# Antibody Fv variants against a Bacillales competence protein

The target is a competence protein from Bacillales, or possibly one domain of it. The site is a patch of mostly hydrophobic strand residues, bordered by acidic loops and the start of the chain.

Target sequence: MEIKRNHIINEKTILFYGVLYKNGEIFTKVMEGDDMFLVAMTPLQFINRSLIKFGSDLKGALNSSKKLLGKNQKKYPIKISSSLDIYLFPTKSIKREDCVWFALNHVKGSRAVGVKYTNVFLNDGHMITIEMKESSFRNKWKDTQDLRDMIIYNTQHSLNILVDHKKGIHIMEVKGKYRCRMPKENKKVQENKNNL

Starting Fv: VH: QVQLQQSGPRLVRPSQTLSLTCAISGDSVTNGEYSWNWIRQSPSRGLEWLGYTSVGSIILNDYAVSVKSRITVNPDTSRNQFTLQLNSVTPEDTALYYCARQELNSAFDYWGQGTLVTVSS VL: QSALTQPASVSGSPGQSITISCTGTSSLVGNTKFISWYQQHPDKAPKVLLYYVTKRASGVSSRFSGSKSGNTASLTISGLQAEDQADYHCSSRVRFNSRVFGGGTKLTVL

Residues are numbered sequentially along each chain, not by an antibody scheme. All structures and binding changes here are computed, and none has been checked by experiment. Each mutant is built on and compared with the baseline, the best design up to that point.

## The strand edge and the CDR3 loops

With heavy-chain I59H, the binder is expected to bind less tightly. This CDR-H2 position forms a backbone-to-backbone hydrogen bond with target T129, a strand residue, and the isoleucine side chain also rests against that threonine. Histidine keeps the bond but loses the packing, which suggests that its polar ring covers this spot less well. New contacts elsewhere, including a hydrogen bond from heavy-chain D62 to target H126, do not compensate, and the mutation is dropped.

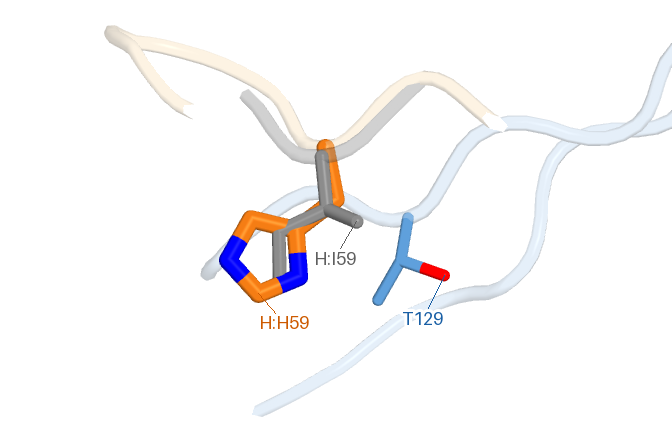
Heavy-chain I59H beside target T129, with the old side chain gray, the new one orange and the target blue. In every panel, a dashed line is a polar contact in that particular model; only those that persist from model to model count as bonds in the text.

The predicted effect of heavy-chain N105G/light-chain N97E on binding is about neutral. Heavy-chain N105, in CDR-H3, hydrogen-bonds to the backbone of target M36, and glycine gives this up. Light-chain position 97, in CDR-L3, has no stable contact before or after. Meanwhile heavy-chain L104 reaches target K29 and light-chain K33 pairs with target E2, so gains and losses may cancel. The starting design remains the baseline.

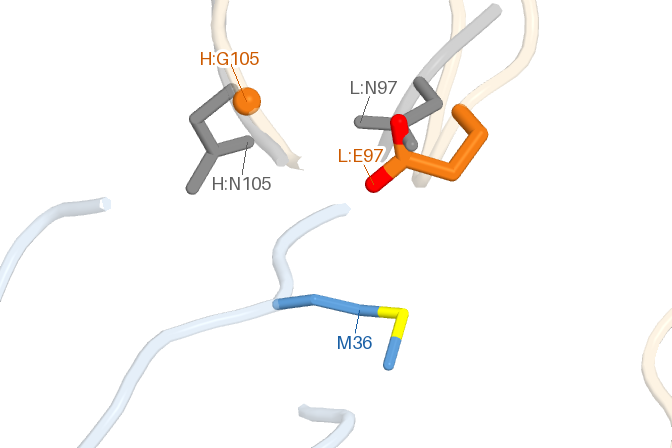
Heavy-chain N105G/light-chain N97E, shown with target M36.

Were the binder to take on heavy-chain G32D/light-chain F96Q, the modelled result would be a large loss of binding. In the baseline, the backbone of heavy-chain G32 hydrogen-bonds to target K29. Light-chain F96 lies among target M31, D34, D35, M36 and H126, with a backbone bond to D34. The mutant cannot be placed reliably on the target, so its contacts are unknown. Glutamine may fill the ring's place poorly, and aspartate may strain CDR-H1, but the two effects cannot be separated. Neither mutation is kept.

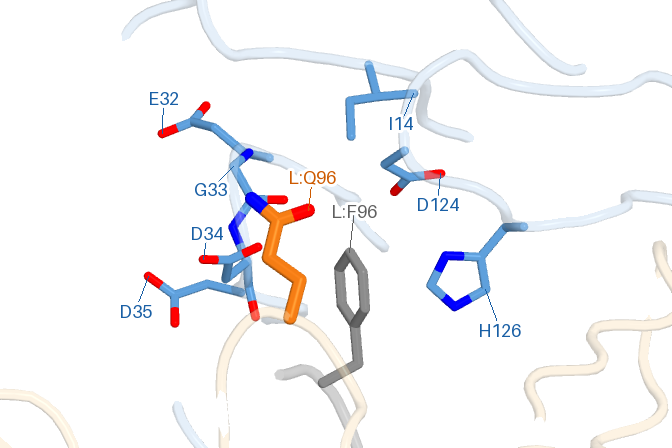
Light-chain F96Q laid onto the earlier design's pose, near target G33, D34, D35 and H126.

Light-chain N97E alone leaves the predicted hold on the target tighter than the baseline's. This time the glutamate forms a salt bridge with target K29, a plausible source of the gain. Contacts also appear between heavy-chain E33 and target Y21, heavy-chain E103 and target M1, and heavy-chain S57 and the backbone of target D98. By inference, heavy-chain N105G cancels this benefit in the earlier double mutant. Light-chain N97E joins the baseline.

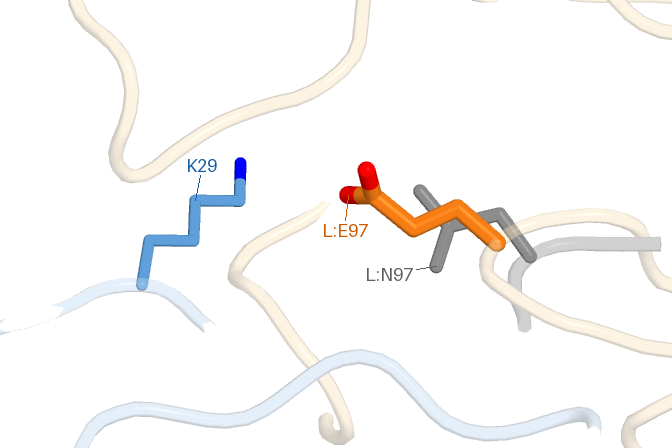
Light-chain N97E, shown with target K29.

## CDR-H2 and the hydrophobic strand face

With heavy-chain L60I/light-chain T32L, the binder is expected to bind about as tightly as before. Leucine and isoleucine at heavy-chain position 60 both touch target M31 and I128, as suits two nonpolar side chains of equal size. Light-chain position 32, in CDR-L1, makes no lasting contact in either form. Polar contacts shift nearby: light-chain R95 gains a salt bridge with target D34, for example, while heavy-chain S57 loses its bond to target D98. The baseline stays.

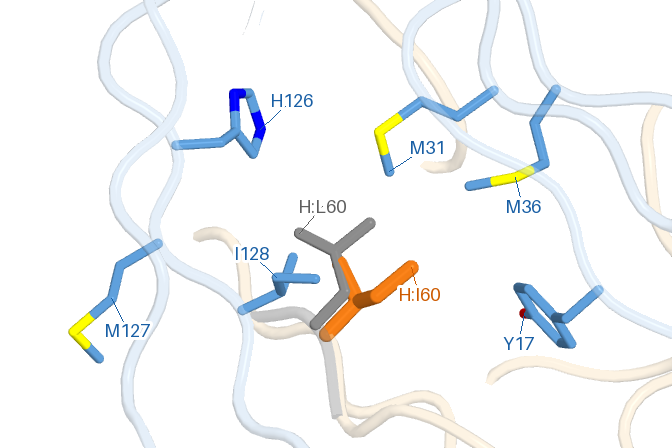
Heavy-chain L60I among target Y17, M31, M36, H126 and I128.

The computed effect of heavy-chain I58N on binding is negative. The isoleucine sits in a hydrophobic cluster of target Y17, V100, I128 and I130. Asparagine still meets target Y17 and V100 and adds a hydrogen bond to the backbone of target D98, but it loses both target isoleucines. The new bond seems a poor trade for that nonpolar contact, although other changes may contribute, including the loss of the light-chain E97 salt bridge. Isoleucine is retained.

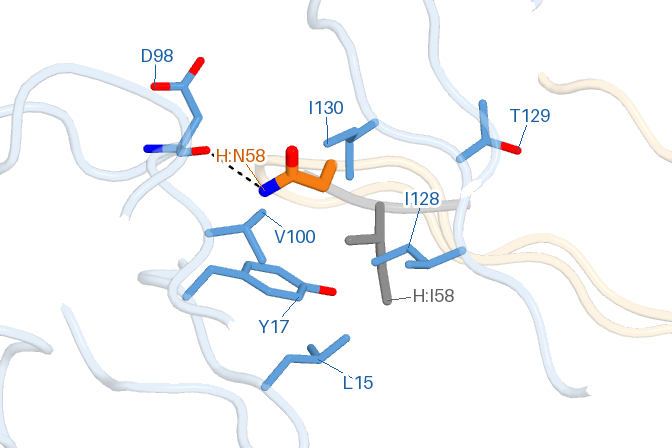
Heavy-chain I58N with target Y17, D98, V100, I128 and I130.

Taking on heavy-chain S57M/L104V would bring a predicted loss of binding. Methionine stays against target Y17 and D98 but does not reproduce the serine's hydrogen bond to the D98 backbone. In CDR-H3, leucine spans target M1, K29, M36, F37 and L38, whereas the shorter valine reaches only M1 and M36. That reduced reach is a likely cost, but neither mutation is tested alone. Both are dropped.

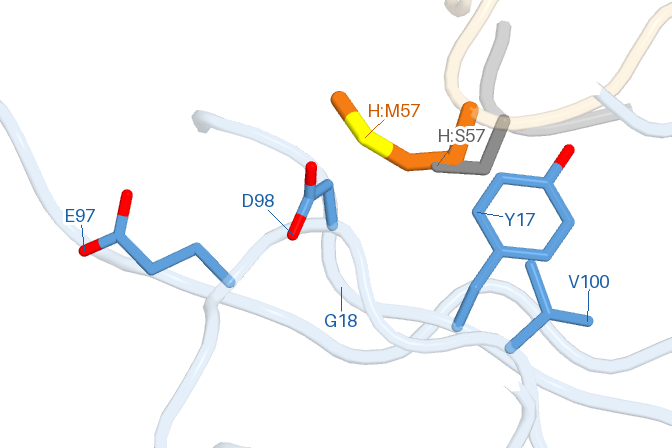
Heavy-chain S57M near target Y17, G18, D98 and V100.

Heavy-chain S57A/I59F makes the modelled grip on the target firmer. Alanine also gives up the serine's hydrogen bond while staying against target Y17 and D98, so that bond appears dispensable. In the current baseline, heavy-chain I59 holds target T129 through the backbone alone. Phenylalanine keeps that link and brings back packing against the threonine. The broad ring may explain the gain, though the alanine could share in it. Both mutations enter the baseline.

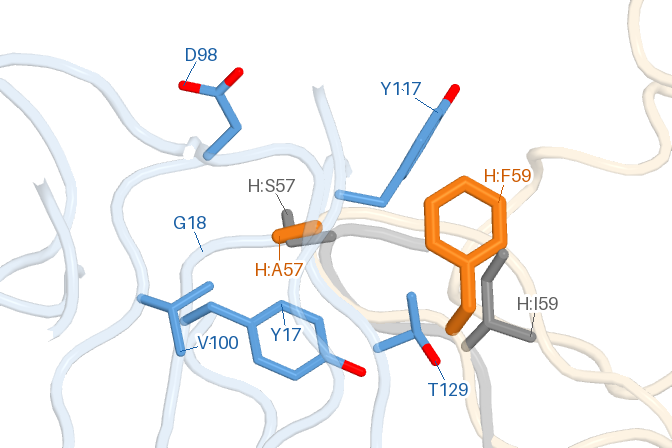
Heavy-chain S57A/I59F with target Y17, D98, Y117 and T129.

## Around target K29 and T129

With light-chain E97D, binding is expected to stay about the same. Aspartate keeps the negative charge but is one methylene shorter, and the salt bridge to target K29 disappears. The bridge therefore cannot fully explain the earlier gain from glutamate. A negative charge in this area may be enough, but the contacts do not settle the question. The baseline keeps glutamate.

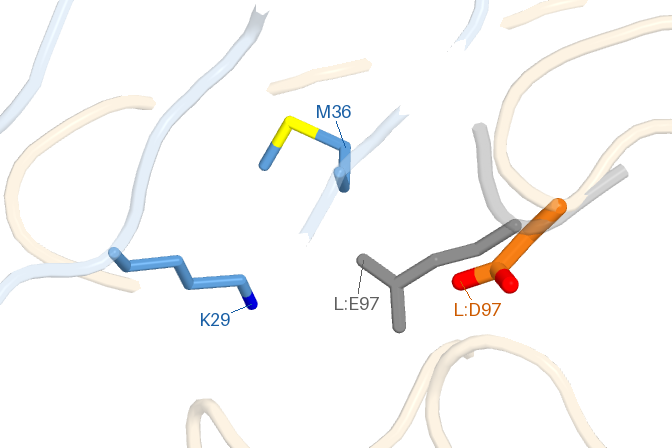
Light-chain E97D with target K29 and M36.

The effect of heavy-chain F59Y is predicted to be roughly neutral. Tyrosine preserves both the backbone bond and the packing with target T129. Its hydroxyl finds no steady partner on the target, so the shared ring is probably what counts. Phenylalanine stays.

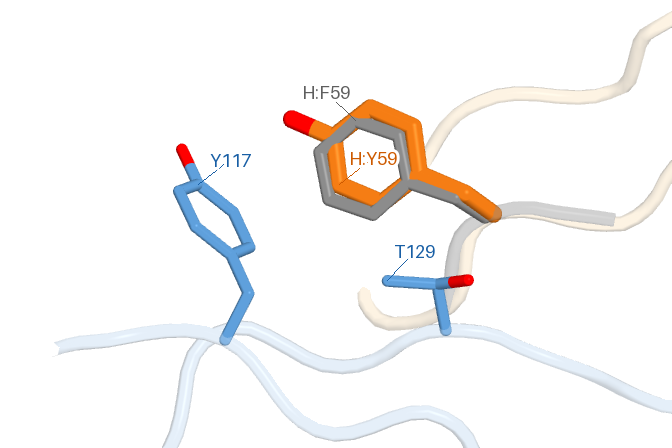
Heavy-chain F59Y beside target Y117 and T129.

Were the binder to carry heavy-chain F59S, the computed result would be weaker binding. Serine maintains the backbone bond to target T129 but loses the packing there, and heavy-chain L60 also parts from target I128. As with histidine, the backbone bond seems to work less well without side-chain contact alongside it. The mutation is not kept.

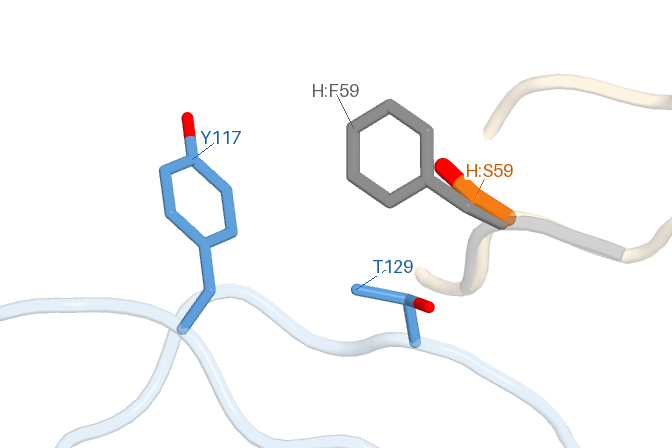
Heavy-chain F59S beside target Y117 and T129.

## Nonpolar patches across the site

Heavy-chain L104Q/light-chain F96W leaves the predicted hold far looser than the baseline's. The polar glutamine touches only target M36, giving up the leucine's contacts with target M1, K29, F37 and L38. Tryptophan keeps the same neighbors as phenylalanine, but the backbone pairing with target D34 gives way to a bond to the backbone of target G33. Heavy-chain E33 and I58 also lose touch with target Y21 and L15, respectively. Lost hydrophobic contact, a bulkier ring or both could be responsible. The baseline is unchanged.

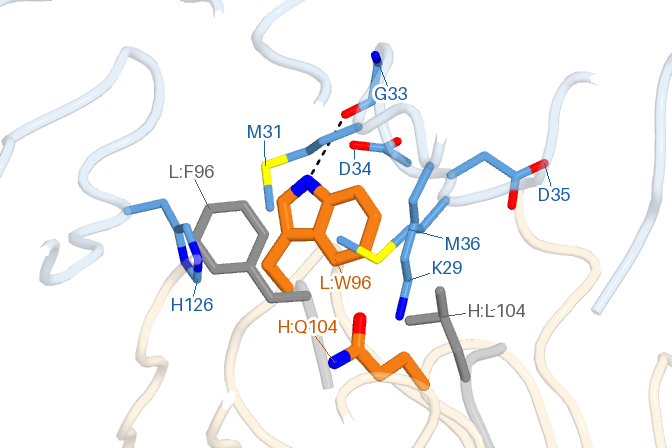
Heavy-chain L104Q/light-chain F96W, with the old binder laid onto the new pose, among target K29, M31, G33, D34, M36 and H126.

With heavy-chain I58W, the binder is expected to bind much less tightly. Tryptophan lies against target Y17, D98 and V100 but misses target L15, I128 and I130, which isoleucine reaches. The adjacent heavy-chain A57 also comes away from target Y17. Since asparagine loses the same target isoleucines, this spot seems to need a compact shape as well as nonpolar character. Isoleucine stays.

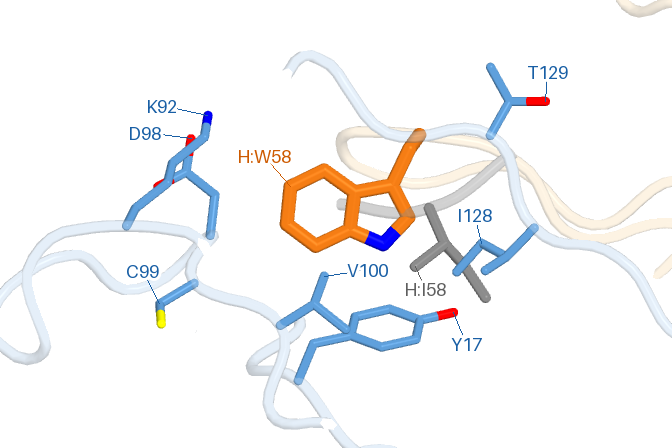
Heavy-chain I58W with target Y17, D98, V100 and I128.

The modelled effect of heavy-chain E33L on binding is positive. The glutamate, in CDR-H1, rests against target M1 and Y21 without forming a salt bridge. Leucine keeps those contacts and adds target L38, so a nonpolar side chain probably suits these hydrophobic neighbors better than a charge does. Heavy-chain E103 also gains a hydrogen bond to the backbone of target M1. The mutation is kept.

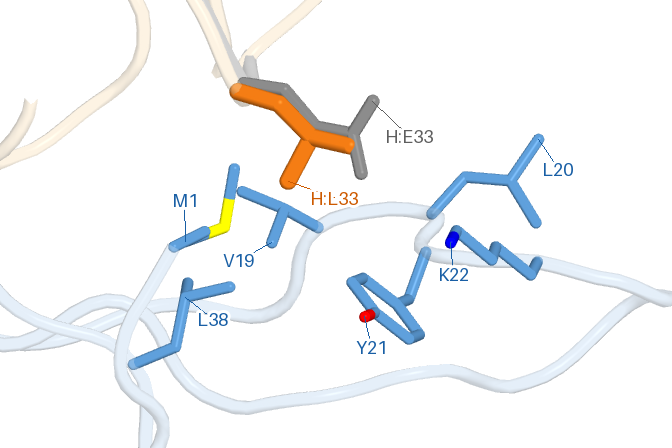
Heavy-chain E33L with target M1, Y21 and L38.

## The whole interface

The best design overall carries heavy-chain E33L/S57A/I59F and light-chain N97E. It is predicted to bind far better than the starting Fv, and its interface is modelled with confidence.

Final Fv: VH: QVQLQQSGPRLVRPSQTLSLTCAISGDSVTNGLYSWNWIRQSPSRGLEWLGYTSVGAIFLNDYAVSVKSRITVNPDTSRNQFTLQLNSVTPEDTALYYCARQELNSAFDYWGQGTLVTVSS VL: QSALTQPASVSGSPGQSITISCTGTSSLVGNTKFISWYQQHPDKAPKVLLYYVTKRASGVSSRFSGSKSGNTASLTISGLQAEDQADYHCSSRVRFESRVFGGGTKLTVL

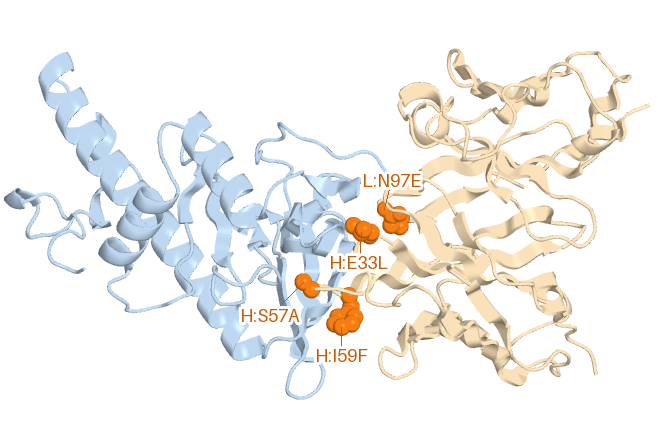
The final complex, with the target pale blue, the binder pale orange and the side chains that differ from the start as orange spheres.

The predictions favor well-fitted nonpolar side chains over the target's strands. In CDR-H2, that means isoleucine at heavy-chain 58 against target Y17, V100, I128 and I130, and phenylalanine or tyrosine at heavy-chain 59, where the backbone pairs with target T129. Leucine or isoleucine serves at heavy-chain 60, and a small residue fits at heavy-chain 57. Leucine is preferred to glutamate at heavy-chain 33. Heavy-chain L104 and light-chain F96 cover the area around target M36 and look worth preserving, though each is changed only in double mutants.

Among polar positions, the predictions favor an acidic residue at light-chain 97, even though its salt bridge is not a steady feature of the final model, and asparagine over glycine at heavy-chain 105. The final model also pairs light-chain K33 with target E2, light-chain R93 with target D35, and the backbone of heavy-chain G32 with target K29.

They disfavor a polar or oversized residue at heavy-chain 58, and histidine or serine at heavy-chain 59. With less certainty about the individual mutations, they also argue against a shorter or polar side chain at heavy-chain 104 and against replacing heavy-chain G32 or light-chain F96.